The binder covered a largely helical surface on a DUF2218 domain-containing protein from Actinomycetes. The patch was rich in arginine and lysine, with aromatic and small polar side chains among them. The binder, a 90-residue miniprotein, met it mainly with its second and fourth helices.

Target sequence: MTILSSRADVPTDAPARYAKQLVSHLGRKAPFTEDADGAWTITVGEARGRILVGDGVLTLHVEASDVETLDRLEHALGSHLERFGARAGLTVAWRRDAD

Starting binder: NREPRRYIRRLLRLLRRGNSNTDEKFDILIDIFNDAEDEFDDDQADIIAEIIFSMDREVREEAIIFLRYREEDFKSRLARRLLRRLRRLQ

A model of the two together, with the target as the first chain:
């Protein structure tokens, strides 16, 4: 079974505030669930997105079974974060993991 | 049914305190959009706009960006109303 994944670590002074904006906005399409560690997870079909609030960093993680779906999740999470953080100059750089 | 009056009472208490944490104001704004986005009348929306206007400038600007995308992506009537009100307050 092939699982493709991608990660972006976004330095920010306000990781929780941006996480809440992402969860609220993207959650209109499908609900996020919060896990015991405080990470937020959304599942769309077989694909999964995670938002992790760290100390001075917001981490985005995506998984999918094909490249086109992975591209869509990267764009959905990354472009919305860049929009919400435009004043602070947030940029999202994705790094894909080899499987 | 959601209770928009509960949110308005919370916001009015924050306005009376005058020195409320901007983070608390922002959190409540997002909760409003999650729980009761289209259930506020014009007077209630004006109270929400006053809360946004009372935020520290940097966080207020981020709230305005959130509202713009809420209106653009979901045609939110509340977001449109708040953006119009905030332009007049500036």
């Amino acid at each position: 079974m092939t699982i493709l994944s991608s990660r972006a670590d976004v330095p920010t002074d306000a990781p929780a505030r941006y996480a809440k904006q992402l969860v609220s906005h993207l959650g209109r399409k499908a609900p996020f669930t919060e896990d015991a560690d405080g990470a937020w997870t959304i599942t769309v079909g077989e694909a999964r997105g995670r938002i992790l609030v760290g100390d001075g960093v917001l981490t985005l993680h995506v998984e999918a079974s094909d490249v086109e779906t992975l591209d869509r999740l990267e764009h959905a999470l990354g472009s919305h974060l860049e929009r919400f953080g435009a004043r602070a100059g947030l940029t999202v750089a994705w790094r894909r993991d080899a499987d | 049914n959601r209770e928009p009056r509960r949110y308005i009472r919370r916001l009015l208490r924050l306005l009376r305190r005058g020195n409320s944490n901007t983070d608390e104001k922002f959190d409540i704004l997002i909760d409003i959009f999650n729980d009761a986005e289209d259930e506020f009348d014009d007077d209630q929306a004006d109270i929400i706009a006053e809360i946004i206007f009372s935020m520290d400038r940097e966080v207020r600007e981020e709230a305005i960006i959130f509202l713009r995308y809420r209106e653009e992506d979901f045609k939110s009537r509340l977001a449109r109303r708040l953006l119009r009100r905030l332009r007049r307050l500036q």

All structures and outcomes here were computed rather than measured, so any statement about binding is a prediction from a model. Each mutant was made from the best design so far, the incumbent, and compared with it. Replacements were always in the binder.

## Mutant 1: R68→E + F74→Y

Both positions lay on helix 4. R68 had no regular partner on the target, while F74 rested against the target's H25 and R28.

The mutant ranked far worse, and the model could not place it reliably. One replacement reversed a charge and the other added a hydroxyl, but this comparison could not separate their effects.

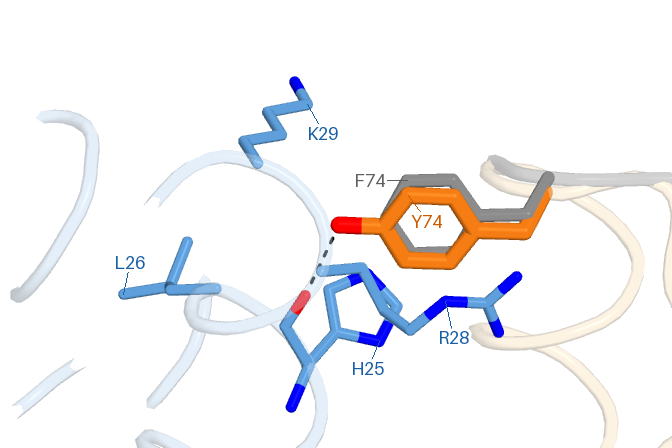
F74→Y near the target's H25, R28 and K29, with the old side chain gray, the new one orange and target residues blue. The close-ups each come from a single predicted structure, whose polar contacts are dashed; the discussion ignores those that don't recur across predictions.

## Mutant 2: Y69→E

Y69, on helix 4, lay against the target's R83 and F84.

With glutamate there, the design ranked far worse and had no dependable docking arrangement. An acid might seem a natural partner for arginine, but the tyrosine ring probably supplied a broad surface for both the arginine's stem and the phenylalanine, which glutamate could not replace.

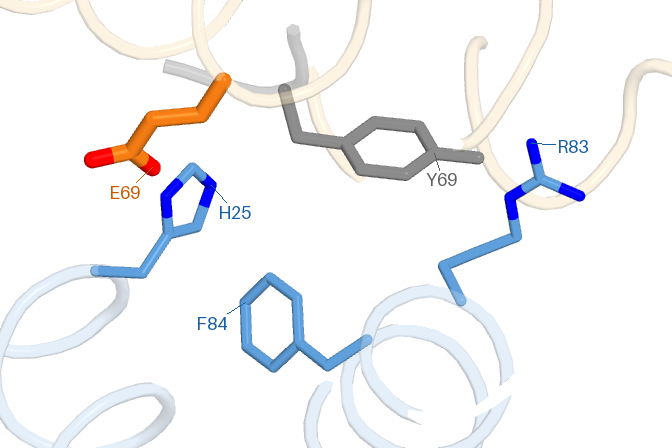
Y69→E beside the target's H25, R83 and F84.

## Mutant 3: F26→E

On helix 2, F26 leaned on the target's R17 and Q21.

This one ranked far worse, with its position on the target left uncertain. Long polar side chains have hydrocarbon stems that can lie along an aromatic ring, and losing that support likely outweighed any attraction between glutamate and the target's R17.

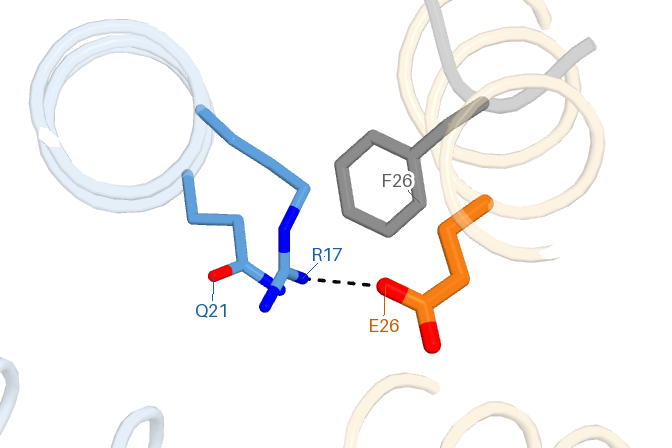
F26→E next to the target's R17 and Q21.

## Mutant 4: F26→M + Y69→G + F74→Y

The binder's F26 touched the target's R17 and Q21, its Y69 touched R83 and F84, and its F74 touched H25 and R28.

The combination ranked far worse and yielded no trustworthy complex. Glycine removes the side chain and tends to destabilize helices, making it a plausible culprit, though the other replacements may have contributed.

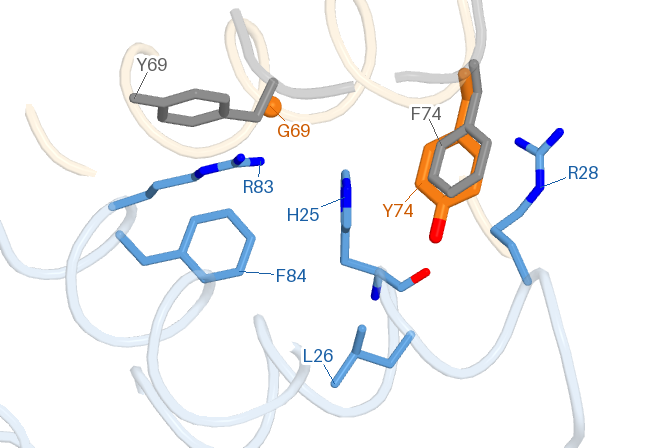
F74→Y and Y69→G, overlaid on the earlier pose, near the target's H25, R28, R83 and F84.

## Mutant 5: D31→Y + E61→D + E62→V

D31 on helix 2 formed a salt bridge with the target's K20. On helix 4, E61 paired with the target's R87, while E62 paired with its R17 and hydrogen-bonded to its Y18.

The design ranked far worse, and no convincing placement emerged. Removing two acids and shortening a third probably weakened the charge match to this basic surface.

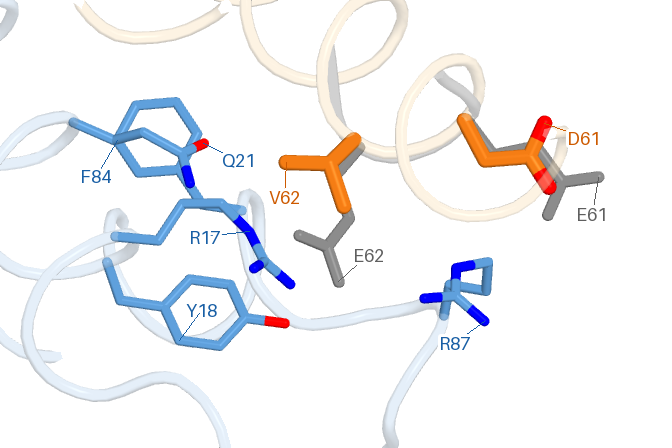
E62→V and E61→D, overlaid on the earlier pose, near the target's R17, Y18 and R87.

## Mutant 6: D31→E + E58→D + F74→Y

D31 was the salt-bridge partner of the target's K20, and E58, on helix 4, had no consistent target contact. F74 sat against the target's H25 and R28.

This mutant ranked better and became the incumbent, carrying all three replacements forward. Y74 kept the old ring's contacts, reached the target's K29 and hydrogen-bonded to the backbone of its H25. Neither E31 nor D58 engaged the target steadily, and the binder's E61 lost its salt bridge to R87. The new hydrogen bond was an appealing explanation, but tyrosine was not tested alone and had also appeared in mutants 1 and 4.

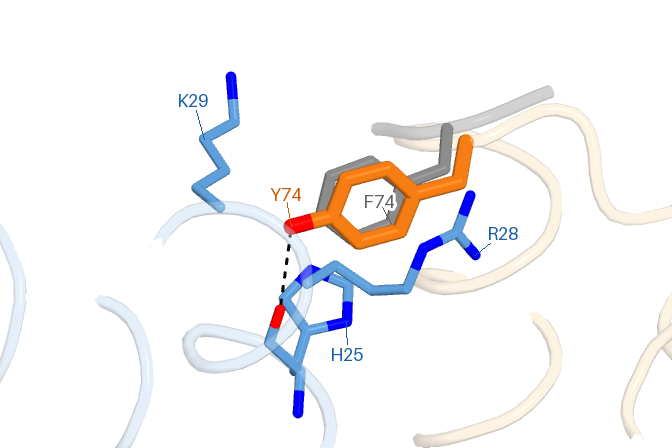
F74→Y among the target's H25, R28 and K29.

## Mutant 7: R68→E

R68, on helix 4, made no lasting contact with the target.

Reversing its charge made the design rank far worse, with no reliable fit. Interface contacts did not explain this, although the arginine may have helped to stabilize the binder itself. The result suggested that this replacement could have accounted for mutant 1's decline.

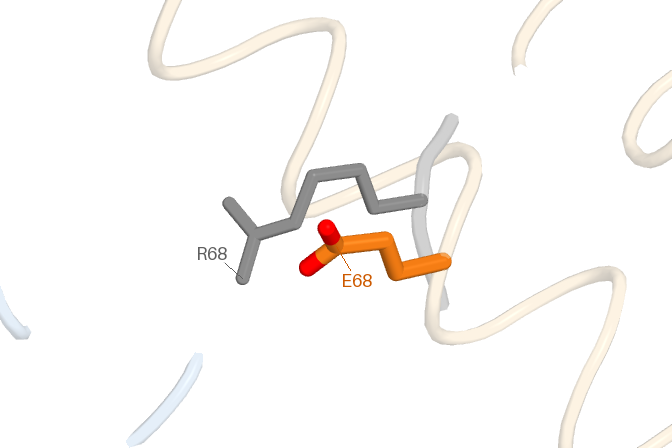
R68→E, with no target residue close enough to be drawn.

## Mutant 8: D73→A

In the incumbent, D73 on helix 4 rested against the target's H25, hydrogen-bonded to it and formed a salt bridge with the target's R83.

Alanine ranked far worse, leaving the docking unresolved. A methyl group can make neither polar interaction, so the binder probably lost a link that held two target helices at once.

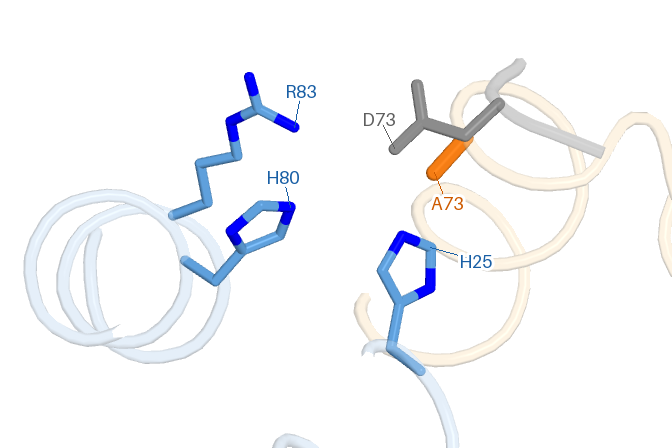
D73→A, overlaid on the earlier pose, near the target's H25, H80 and R83.

## Mutant 9: Y69→E + Y74→W

The binder's Y69 covered the target's R83 and F84. Its Y74 contacted the target's H25, R28 and K29, with a hydrogen bond to the H25 backbone.

The pair ranked far worse and could not be positioned with confidence. Tryptophan is bulkier and lacks the hydroxyl, but Y69→E had already been damaging alone, so little could be concluded about W74.

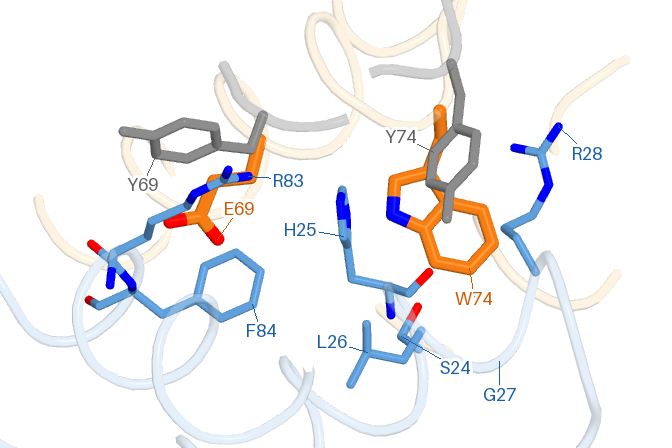
Y74→W and Y69→E, overlaid on the earlier pose, near the target's H25, R28, R83 and F84.

## Mutant 10: E37→K

From a binder loop, E37 made a salt bridge with the target's R28.

The lysine version ranked far worse, without a credible bound arrangement. It likely turned attraction into repulsion, at a spot where the binder's R70 already brought positive charge close to the same target arginine.

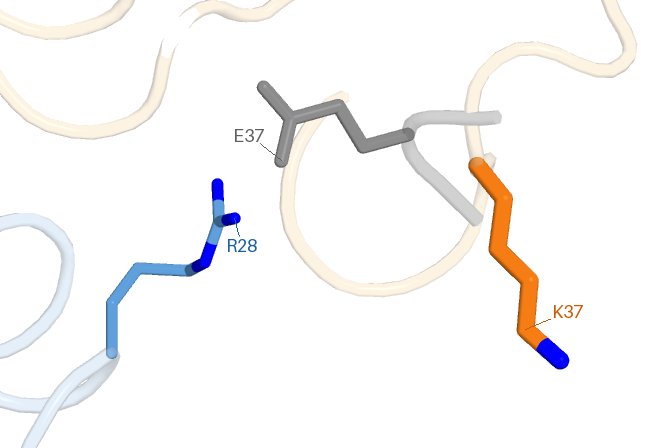
E37→K, overlaid on the earlier pose, facing the target's R28.

## Mutant 11: E37→D + R70→Y

E37 paired with the target's R28. R70, on helix 4, lay along that arginine despite their like charges, and hydrogen-bonded to the side chain and backbone of the target's S24.

Together the replacements ranked far worse, and the model settled on no clear complex. Aspartate may have been too short for the salt bridge, or tyrosine unable to reproduce the hydrogen bonds.

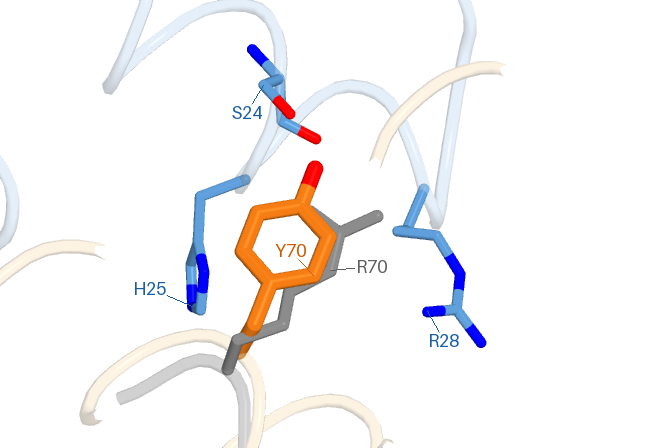
R70→Y, overlaid on the earlier pose, near the target's S24, H25 and R28.

## Mutant 12: F26→Y + I65→Y + Y74→F

The binder's F26 met the target's R17 and Q21, and I65, on helix 4, met the target's F84. Y74 lay against the target's H25, R28 and K29 and bonded to the H25 backbone.

This design ranked far worse, its placement doubtful. Phenylalanine gave up the hydrogen-bonding hydroxyl, while the new tyrosines may have crowded their sites. None could be blamed individually.

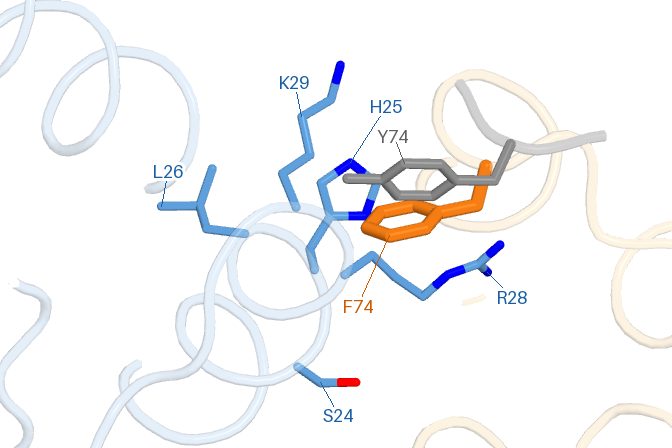
Y74→F, overlaid on the earlier pose, near the target's H25, R28 and K29.

## Mutant 13: D23→Y + D73→E

D23 on helix 2 formed a salt bridge with the target's R17, while D73 linked the target's H25 and R83.

The result ranked far worse, with no dependable binding geometry. Tyrosine removed a complementary charge, and glutamate kept its charge but lengthened the reach. Either could have upset the fit.

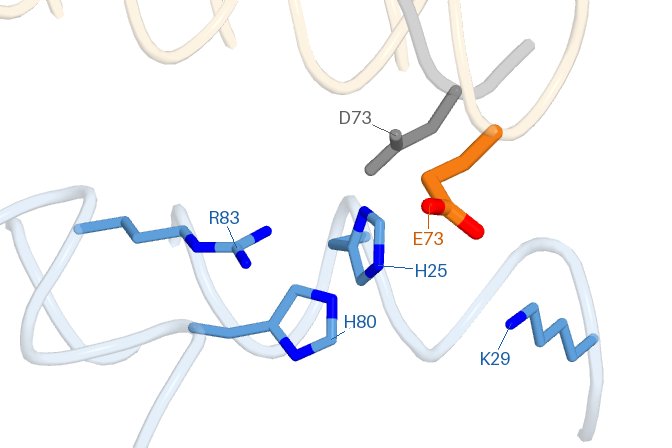
D73→E near the target's H25, H80 and R83.

## Mutant 14: I65→T

I65 sat on helix 4, in contact with the target's F84.

Threonine ranked better, and this design took over as the incumbent. T65 only grazed the target's R83 and F84, and the binder's R57 no longer sat close to the like-charged R87 of the target. Easing that repulsion may have helped. Threonine also keeps isoleucine's branched shape in a smaller, more polar form, which perhaps suited a site bordered by arginines.

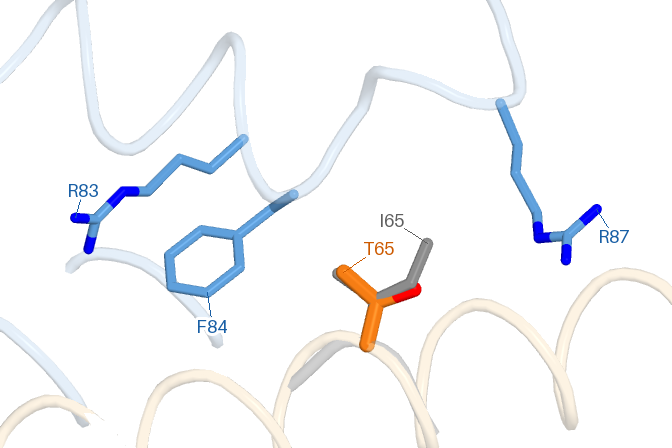
I65→T beside the target's R83, F84 and R87.

## Mutant 15: F33→L + T65→A + R70→T

F33 on helix 2 brushed the target's S24, and T65 lightly touched its R83 and F84. R70 hydrogen-bonded to the target's S24 and lay along its R28.

The mutant ranked far worse. L33 made a backbone hydrogen bond to the target's R28, but A65 had no steady contact and T70 only skimmed the target's H25 and R28. The binder's D27 also lost a salt bridge to K20, and its F66 lost contact with S24. The smaller side chains probably loosened the interface as a group.

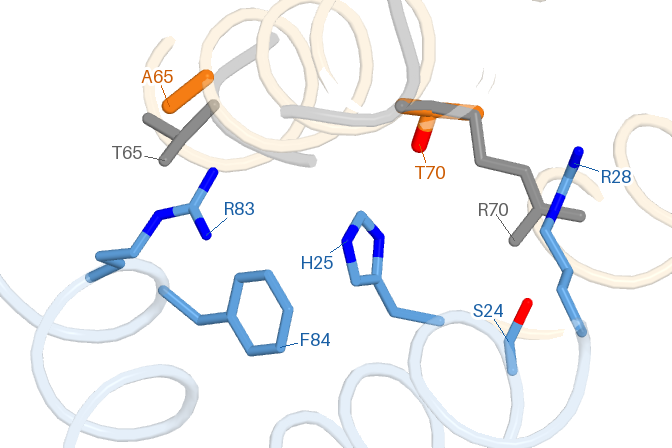
R70→T and T65→A near the target's S24, H25, R28, R83 and F84.

## Mutant 16: D41→A + T65→A

D41, in a binder loop, had no regular target partner. T65 sat at the edge of the target's R83 and F84.

The double alanine mutant ranked far worse and could not be docked convincingly. So little direct contact was at stake that the interface offered no clear explanation.

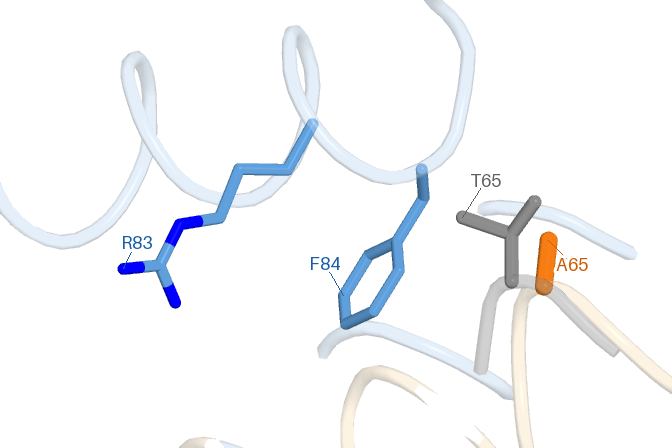
T65→A, overlaid on the earlier pose, near the target's R83 and F84.

## Mutant 17: F26→M

The ring of F26 rested on the target's R17 and Q21.

Methionine ranked far worse. It still touched the target's R17 but no longer Q21. Around it, the binder's T22 and D23 settled against R17 and its I30 against K20, while its V59 lost contact with R17 and its E62 stopped resting on Y18. With glutamate also unfavorable here, the site seemed to need a flat ring, and hydrophobicity alone was not enough.

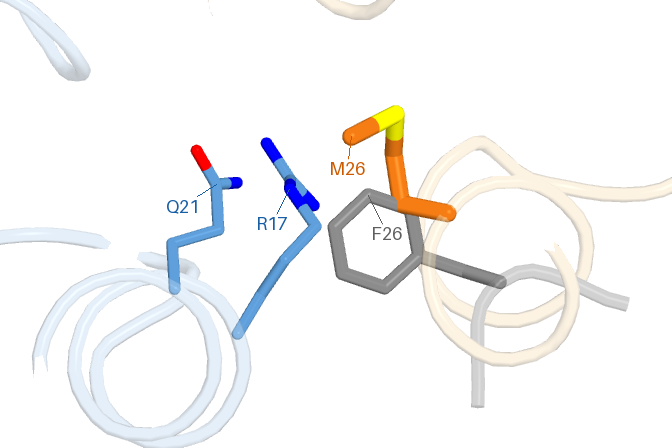
F26→M next to the target's R17 and Q21.

## Mutant 18: T65→A

T65 made only glancing contact with the target's R83 and F84.

On its own, alanine ranked far worse and left the complex poorly defined, so it could have accounted for the declines of mutants 15 and 16. The light contacts hardly explained so large an effect. Since isoleucine was workable and threonine better, the position may have needed a modest branched side chain.

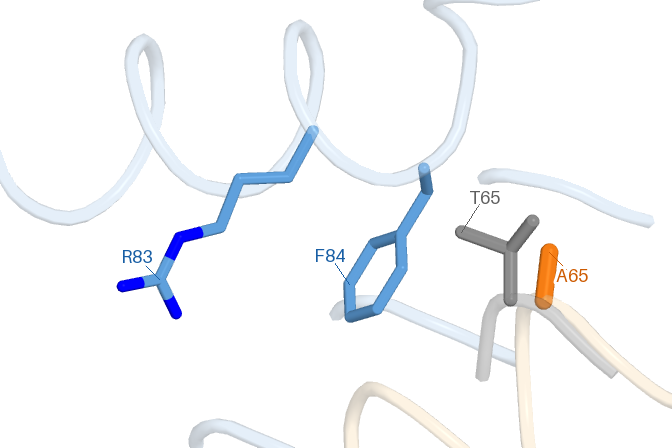
T65→A, overlaid on the earlier pose, beside the target's R83 and F84.

## Mutant 19: D27→F + N34→T

Both positions were on helix 2. D27 lay against the target's K20 and formed a salt bridge with it, while N34 touched and hydrogen-bonded to the target's S24.

The mutant ranked better, and both replacements were kept. F27 spread across the target's A16, R17 and K20, and T34 preserved the hydrogen bond to S24. The binder's I30 gained contact with K20, although its R57 returned to the vicinity of the target's R87. Broader nonpolar contact plausibly outweighed the lost salt bridge, but neither replacement was tested separately.

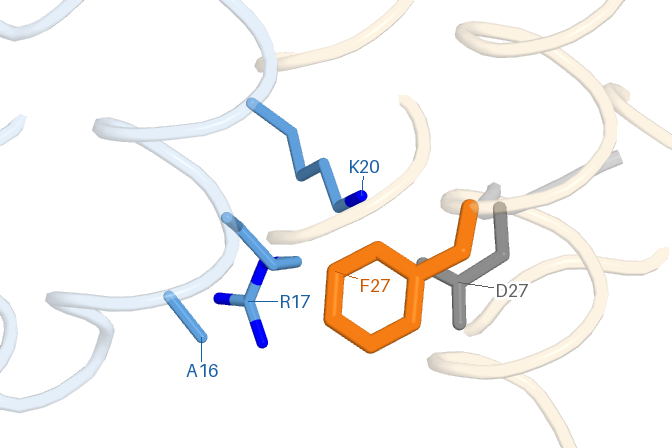
D27→F against the target's A16, R17 and K20.

## The final design

Mutant 19 was the best design overall. It carried D27→F + D31→E + N34→T + E58→D + I65→T + F74→Y, ranked far better than the start and had a confidently predicted interface.

Final binder: NREPRRYIRRLLRLLRRGNSNTDEKFFILIEIFTDAEDEFDDDQADIIAEIIFSMDRDVREEAITFLRYREEDYKSRLARRLLRRLRRLQ

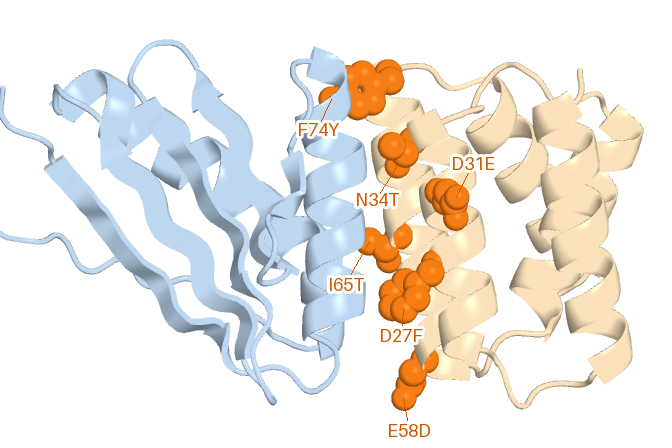
The whole final complex, with the target pale blue, the binder pale orange and side chains that differ from the start shown as orange spheres.

## What this target wants

The predictions favored aromatic rings laid across the target's long side chains. The clearest cases were the binder's F26 against R17 and Q21, and its Y69 against R83 and F84. The binder's F66 also covered Q21, S24 and F84, though it was never varied. F27 over the target's A16, R17 and K20, and Y74 at its H25 and R28, both arrived in favored combinations.

Acids were favored where they had specific partners, especially the binder's E37 opposite R28 and its D73 between H25 and R83. The binder's D23 and E62 paired with the target's R17, while T34 and R70 hydrogen-bonded to its S24, although none of these was tested alone. Beside the target's F84, binder position 65 did best with small, branched threonine.

The predictions argued against trading the rings at binder positions 26 and 69 for glutamate, using methionine at 26, putting lysine at 37, or trimming 65 or 73 to alanine. They also disfavored reversing the charge of the binder's R68, even though it had no steady contact with the target. Basic as this surface was, adding negative charge was not enough to improve predicted binding.